Q: What surface does this minibinder cover on its target, a thioredoxin-like fold domain-containing protein from Atribacterota?

A: It covers a hydrophobic patch of leucines, methionine and prolines, formed by a helix and neighboring loops and edged by lysines and glutamates. All structures and outcomes here are computed, with nothing measured in a laboratory.

Q: The target sequence is: MKVQVLGAGCKKCNLLYQNLKSFIEKNNLEAEIEYIDDLEKLLEAKVLMPPAVFIDGVKKSEGKTPTEAQFKEWFQLQ

The 92-residue binder starts as: SLVTRRQLRRAFRRSLNLILAGEDVAAAERLADEIQRFVDAFREQVRRRGPAAGADEEEEDPAMDAFSDPEWMQGTLRLHRVAIRRLRRAQQ

Backbone model:
């Protein structure tokens, strides 16, 4: 499972990345996580309101800070 | 008058919509310049009056939390300017 966090180089964007990384580790999820702040890659992904989260190439969120409940939904946890 | 987080949010969303439409690059450029002035005014406002300056009454919208971060504002504006520059080049 490939997880990508796309950010504009801000504290809120990096905090989302760190929180999601911690969530993956805490729940022993088999997922690779990457933080992307290359503006050209954001544009290729059509992300103009970072932060955004993609899982296996599917956009899960953009322009907001997802909650832990949303993380659980994405990874199908209870 | 004060620049509010709600005004900034609306301005960034208008910029997003202009860029996605891709039909009026000059309008997108003018809006990006206006957003820069709003961001500059907002940062000065916070410096003089504190972090609550320009807040509408309690905002619990997660998107508004993102818009309260000056680093986010400047970074997102950079992204929009790059997008606008690419649109202009594609029309030449």
């Amino acid at each position: 499972m490939k997880v990508q966090v796309l950010g504009a180089g801000c504290k809120k964007c990096n905090l989302l990345y760190q929180n999601l990384k911690s969530f993956i580790e805490k729940n022993n999820l088999e997922a690779e996580i990457e933080y992307i702040d290359d503006l050209e890659k954001l544009l290729e992904a059509k992300v103009l309101m970072p932060p955004a989260v993609f899982i296996d190439g599917v956009k899960k969120s953009e322009g907001k800070t997802p909650t832990e409940a949303q993380f659980k939904e994405w990874f199908q946890l209870q | 008058s004060l620049v509010t987080r709600r005004q900034l949010r609306r301005a960034f969303r208008r910029s997003l919509n202009l860029i996605l439409a891709g039909e009026d690059v000059a309008a997108a450029e003018r809006l990006a310049d206006e957003i820069q002035r709003f961001v500059d005014a907002f940062r000065e406002q916070v410096r003089r009056r504190g972090p609550a300056a320009g807040a509408d009454e309690e905002e619990e919208d997660p998107a508004m939390d993102a818009f309260s971060d000056p680093e986010w504002m400047q970074g997102t504006l950079r992204l929009h300017r790059v997008a606008i520059r690419r649109l202009r080049r594609a029309q030449q």

Each variant makes swaps in the template, the best binder so far. What happens with arginine 78 to phenylalanine plus alanine 83 to tryptophan?

A: In the binder's third helix, Arg78 touches target Leu39 and Ala83 touches target Leu43. The pair is predicted to destabilize the complex severely. No reliable arrangement emerges; the rings may crowd the target helix, though neither can be blamed alone.

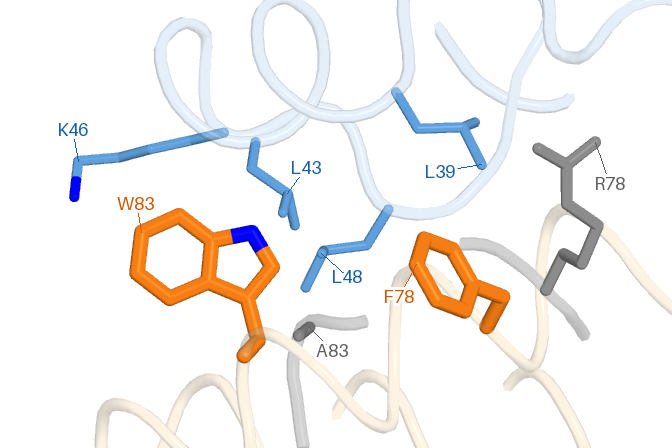
Arginine 78 to phenylalanine and alanine 83 to tryptophan, old side chains gray and new orange, with target Leu39 and Leu43 in blue. Dashes in these pictures mark polar contacts in a single prediction; the text counts only contacts that most of the models share.

Q: What about tryptophan 72 to aspartate?

A: Binder Trp72, in the same helix, contacts target Cys10, Met49 and Pro50 and hydrogen-bonds to Pro50's backbone. Predicted stability hardly changes, so the template stays. Aspartate bonds to the backbone of target Lys11 and Lys12, but binder Asp69 and Glu71 lose contacts, perhaps canceling the benefit.

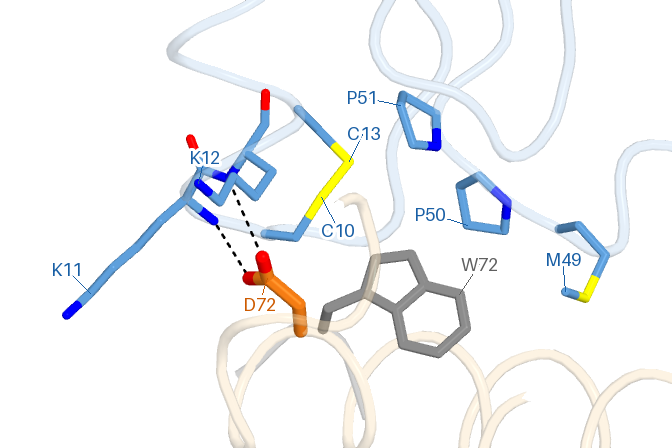
Tryptophan 72 to aspartate, with target Cys10, Lys11, Lys12 and Pro50.

Q: And phenylalanine 67 to leucine with serine 68 to aspartate?

A: Both lie in the binder loop before that helix, where Phe67 touches target Met49 and Ser68 has no lasting partner. This variant is predicted to stabilize the complex and becomes the template. Leu67 makes no consistent contact and Asp68 only grazes target Lys12. Charge attraction may contribute, but the contacts explain little.

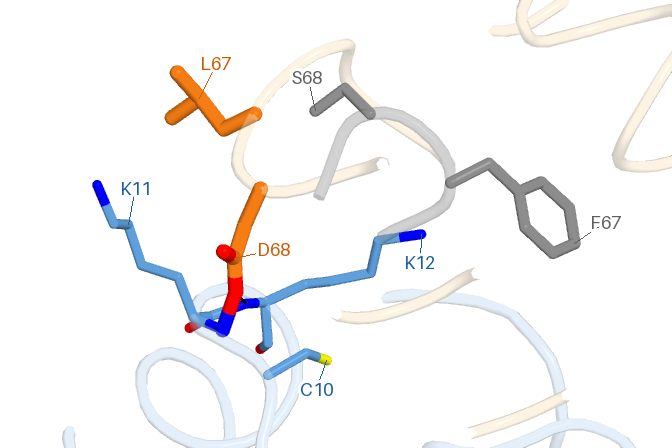
Phenylalanine 67 to leucine and serine 68 to aspartate near target Lys12, with the old binder overlaid on the new pose.

Q: How does tryptophan 72 to aspartate fare on this template?

A: Here Trp72 touches target Cys10 and Met49 and still bonds to Pro50's backbone. Now the swap is expected to help, and it is carried forward. Asp72 again bonds to the backbone of target Lys11 and Lys12, plausibly because backbone NH groups suit a carboxylate. Some contacts lapse, but binder Met64 gains target Met49, and binder Asp65 bonds to target Thr65. The swap's value apparently depends on the neighboring loop.

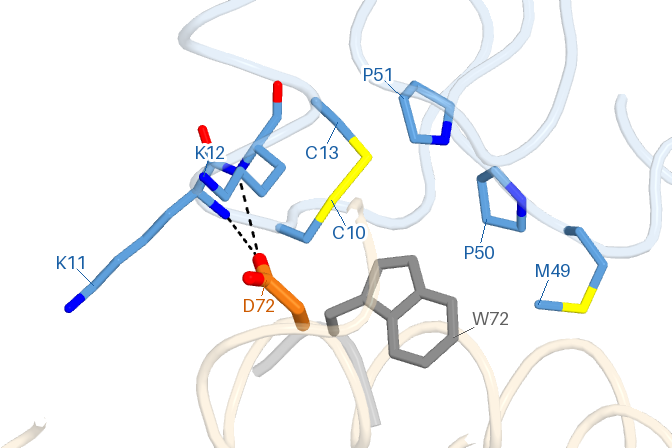
Tryptophan 72 to aspartate, with target Cys10, Lys11, Lys12 and Met49.

Q: What does histidine 80 to methionine do?

A: His80, in the third helix, rests against target Leu48 and hydrogen-bonds to its backbone. Replacing it is expected to hurt badly, leaving no dependable pose. Methionine's side chain cannot donate that bond, which is the likely reason.

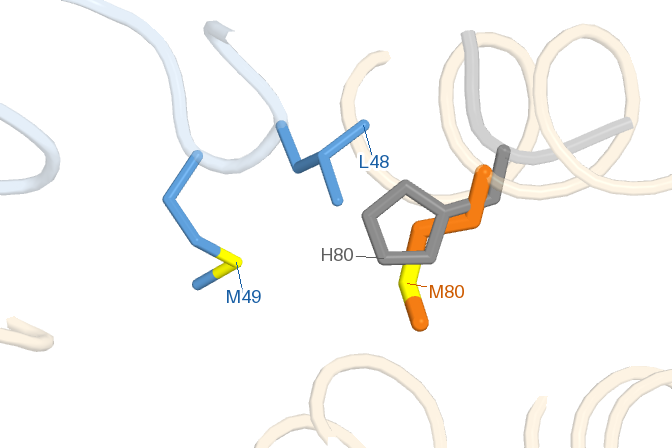
Histidine 80 to methionine beside target Leu48 and Met49.

Q: And next door, leucine 79 to methionine?

A: Binder Leu79 nestles among target Leu39, Leu42, Leu43, Leu48 and Pro50. The swap is predicted to destabilize the complex greatly. Methionine misses Leu43 and Leu48, suggesting that an unbranched chain fills this hollow poorly.

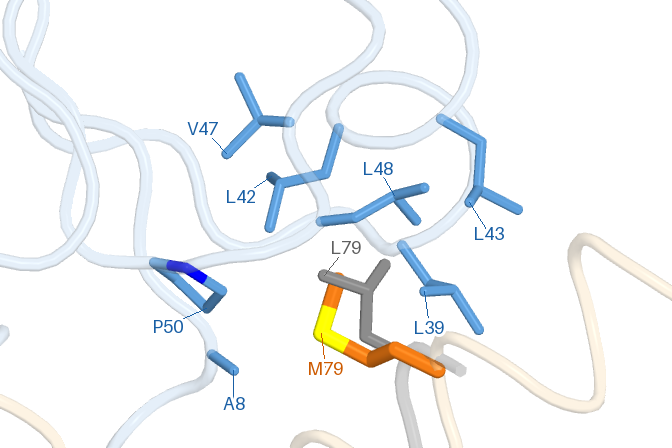
Leucine 79 to methionine among target Leu39, Leu42, Leu43 and Leu48.

Q: What about aspartate 72 to asparagine with leucine 79 to lysine?

A: Asp72 holds the backbone of target Lys11 and Lys12, while Leu79 occupies the hollow. Together the swaps are expected to hurt severely, and the binder's placement becomes uncertain. Burying a charge among leucines is probably costly, although asparagine's share is unknown.

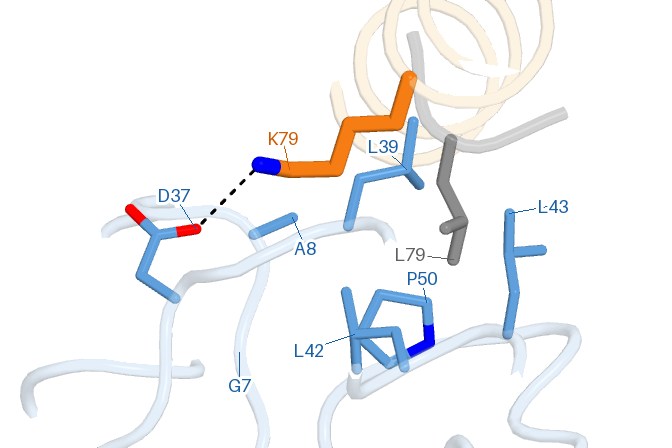
Leucine 79 to lysine, with target Leu39, Leu42 and Leu43.

Q: Suppose leucine 67 to isoleucine accompanies leucine 79 to phenylalanine?

A: In this template Leu67 touches target Met49, and Leu79 has its five hydrophobic partners. The prediction is a strongly destabilized complex. Ile67 has no regular contact, while Phe79 reaches target Ala8 but loses Leu43, Leu48 and Pro50. The ring may fit poorly.

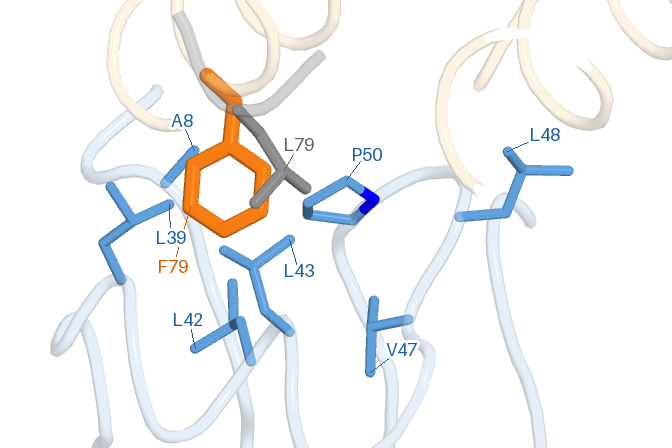
Leucine 79 to phenylalanine, with target Ala8, Leu39 and Leu42.

Q: How about proline 62 to valine with histidine 80 to methionine?

A: Pro62, in the binder loop, brushes target Lys64, and His80 bonds to target Leu48. This variant is expected to hurt greatly, with no trustworthy pose. The histidine swap does that alone, so valine's effect is unclear.

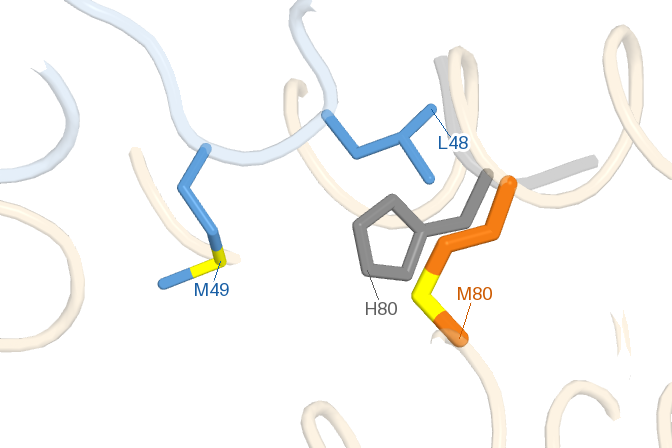
Histidine 80 to methionine, with target Leu48 and Met49.

Q: What follows from aspartate 72 to leucine plus arginine 86 to glutamate?

A: Asp72 touches target Cys10 and bonds to the adjacent backbone; Arg86, farther along the binder helix, touches target Leu43 and forms a salt bridge with Glu40. The predicted effect is roughly neutral, and the template stays. Glu86 loses both partners, while Leu72 meets target Cys10, Pro50 and Pro51. That packing, with new backbone bonds from binder Ala66 and Glu71, may offset the losses.

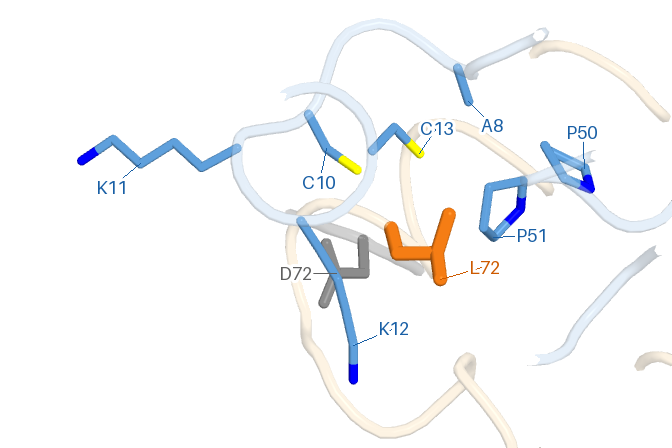
Aspartate 72 to leucine, with target Cys10, Pro50 and Pro51.

Q: And alanine 66 to isoleucine with threonine 76 to arginine?

A: Ala66, in the loop, touches target Pro51 and shares a backbone hydrogen bond with target Gly63; helical Thr76 touches target Met49. The pair is predicted to destabilize the complex sharply. Arg76 adds a bond to target Pro50's backbone, but Ile66 loses the Gly63 bond, and binder Met64 and Leu67 leave Met49. Extra bulk may displace the loop.

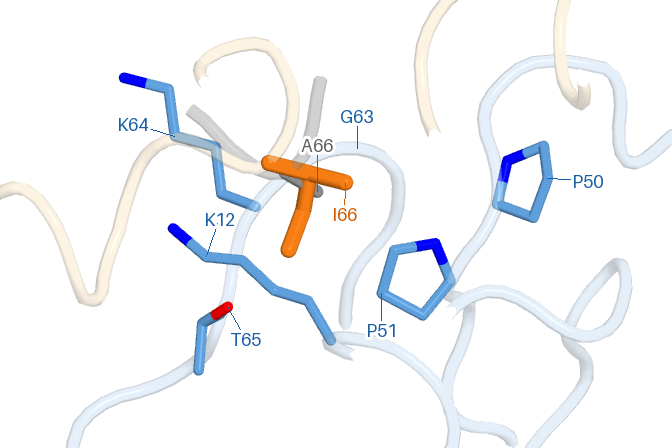
Alanine 66 to isoleucine, with target Lys12, Pro51 and Gly63.

Q: What of alanine 66 to tyrosine with aspartate 69 to glutamate?

A: Ala66 meets target Pro51 and Gly63, and nearby Asp69 forms a salt bridge with target Lys11. These swaps are expected to hurt. Tyr66 touches target Met49 and Gly63 without the backbone bond, and Glu69 only skims Lys11. Again, a larger residue may unseat the loop.

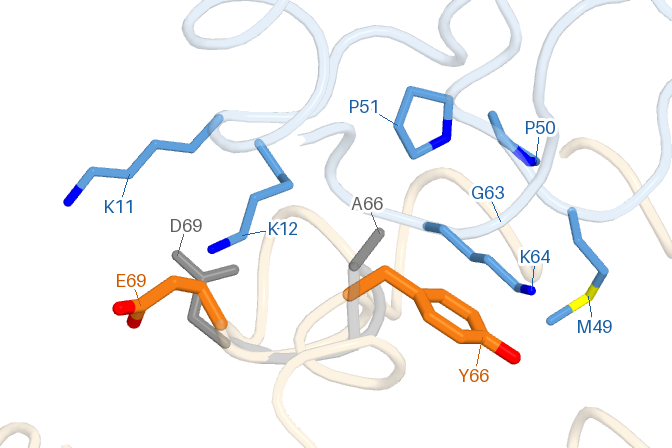
Alanine 66 to tyrosine and aspartate 69 to glutamate, with target Lys11, Met49 and Gly63.

Q: How do threonine 76 to leucine and arginine 78 to tryptophan fare?

A: Thr76 lies against target Met49, and Arg78 now bonds to target Ala8's backbone. The complex is predicted to be heavily destabilized. Leu76 moves to target Pro50 and Trp78 to target Leu39, so the new packing seemingly fails to replace the old contacts.

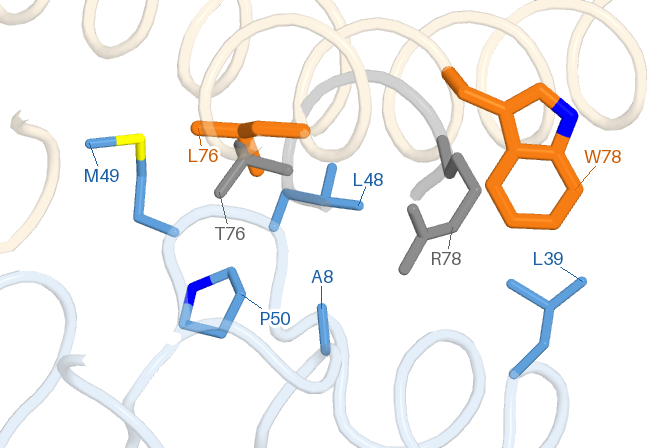
Threonine 76 to leucine and arginine 78 to tryptophan, with target Ala8, Leu39, Met49 and Pro50.

Q: And methionine 64 to isoleucine with aspartate 72 to glutamate?

A: Met64 reaches from the loop to target Met49, while Asp72 bonds to target Lys11 and Lys12. The combination is expected to hurt a great deal. Ile64 makes a backbone bond to target Thr65, but Glu72 keeps only target Cys10. Glutamate may be too long for aspartate's bonds, though either swap could be responsible.

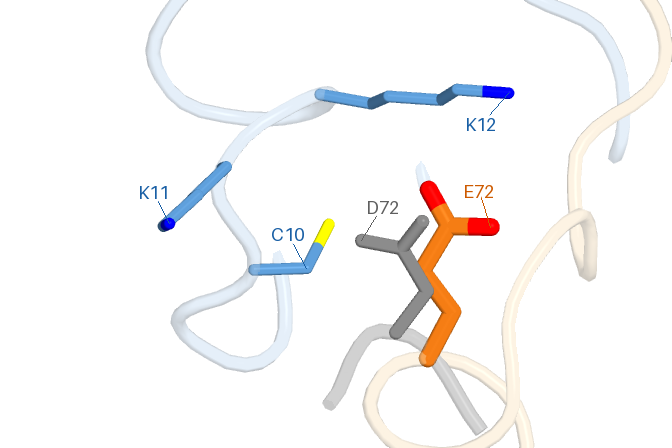
Aspartate 72 to glutamate beside target Cys10, Lys11 and Lys12.

Q: What does leucine 79 to isoleucine do?

A: Leu79 contacts four target leucines and Pro50. Its isomer is predicted to destabilize the complex greatly. Ile79 misses target Leu42 and Leu43, suggesting that the position of the branch matters as well as hydrophobicity.

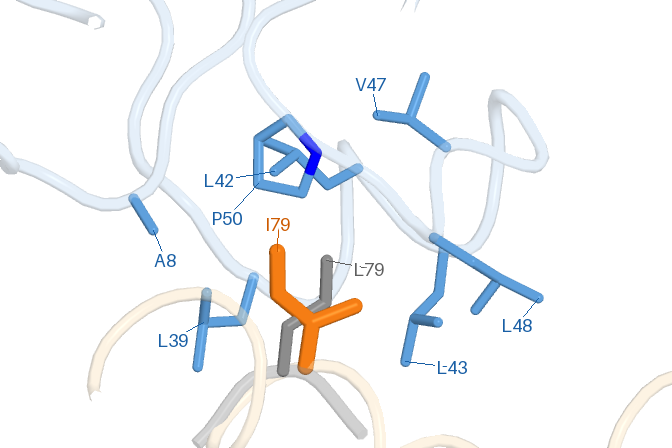
Leucine 79 to isoleucine among target Leu39, Leu42, Leu43 and Pro50.

Q: What about aspartate 65 to leucine with threonine 76 to leucine?

A: Asp65, in the loop, touches target Lys64 and bonds to Thr65; Thr76 touches target Met49. This variant is expected to hurt badly. Leu65 takes up target Met49 and Gly63, Leu76 shifts to target Pro50, and binder Ala66 loses its usual partners. The loop may slip, but neither swap is isolated.

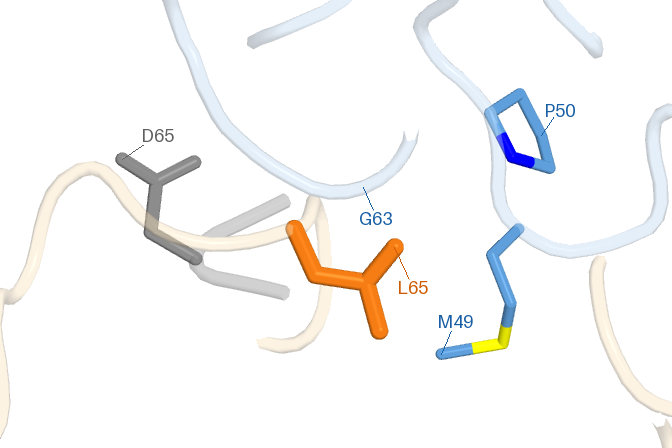
Aspartate 65 to leucine near target Met49 and Gly63, with the old binder overlaid on the new pose.

Q: And alanine 83 to leucine?

A: Ala83 faces target Leu43. Enlarging it is predicted to destabilize the complex severely, and no convincing arrangement remains. The helices probably sit too close for a large side chain, which also fits the earlier tryptophan variant.

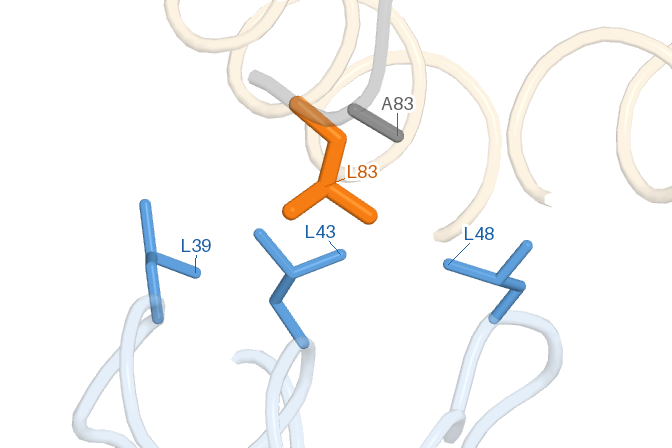
Alanine 83 to leucine, with target Leu39, Leu43 and Leu48.

Q: What happens with aspartate 65 to alanine plus aspartate 69 to serine?

A: Asp65 bonds to target Thr65, and Asp69 pairs with target Lys11. The swaps are predicted to stabilize the complex, and both enter the template. Ala65 and Ser69 merely brush target Gly63 and Lys11, respectively, while binder Ala66 gains target Lys12 and binder Val82 gains target Leu39. A less acidic loop may settle better, but the contacts offer no clear explanation.

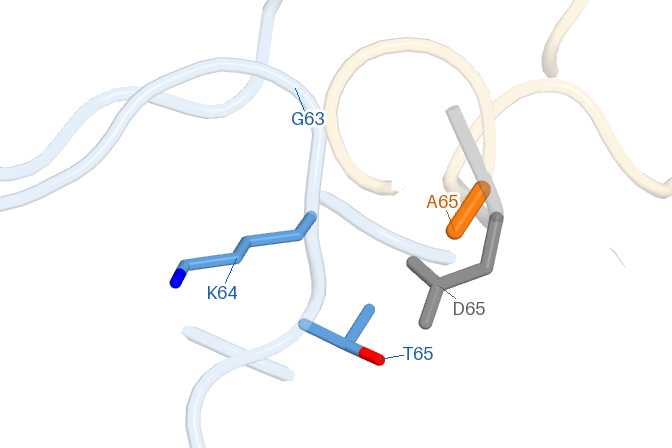
Aspartate 65 to alanine, with target Gly63, Lys64 and Thr65.

Q: And glycine 54 to glutamate with aspartate 68 to glutamate?

A: Loop residue Gly54 has no lasting target partner, while Asp68 now forms a salt bridge with target Lys12. Expected stability is about the same, so the template stays. Glu54 remains unengaged and Glu68 keeps the bridge, probably why little changes.

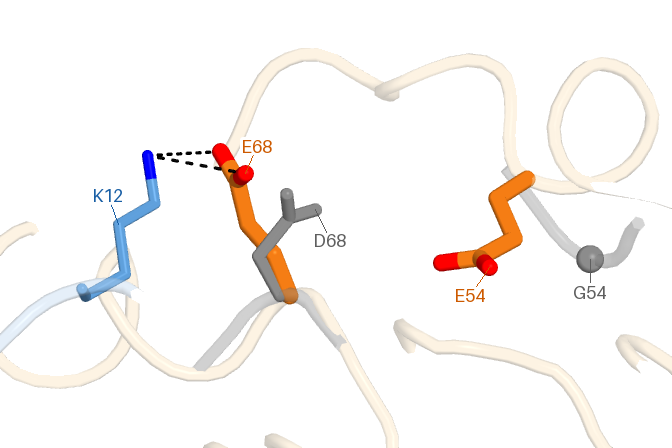
Glycine 54 to glutamate and aspartate 68 to glutamate, with target Lys12.

Q: Which variant ranks best overall?

A: The one carrying Ala65, Leu67, Asp68, Ser69 and Asp72. Its complex is predicted to be far more stable than the starting one, with a confidently modeled interface.

Its sequence is: SLVTRRQLRRAFRRSLNLILAGEDVAAAERLADEIQRFVDAFREQVRRRGPAAGADEEEEDPAMAALDSPEDMQGTLRLHRVAIRRLRRAQQ

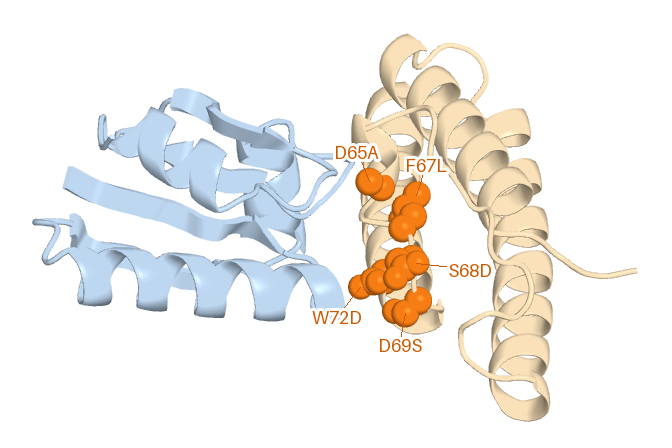
The whole final complex, target pale blue and binder pale orange, with side chains that differ from the start as orange spheres.

Q: What does this target want from a binder?

A: The predictions favor a closely fitted helix: Leu79 in the hydrophobic hollow, His80 bonding to target Leu48's backbone, and small Ala83 against target Leu43. Binder Leu16, Ile19 and Leu20 also cover Leu48, though no variant probes them.

At the rim, they favor binder Asp72 against the backbone of target Lys11 and Lys12, given the altered loop, although leucine is tolerated in one pairing. Paired swaps more tentatively support small residues at binder positions 65, 66 and 69, leucine at 67, either acid at 68 and threonine at 76. They argue against reshaping Leu79, removing His80's hydrogen bond or enlarging Ala83, and probably against bulk at 66 or 76.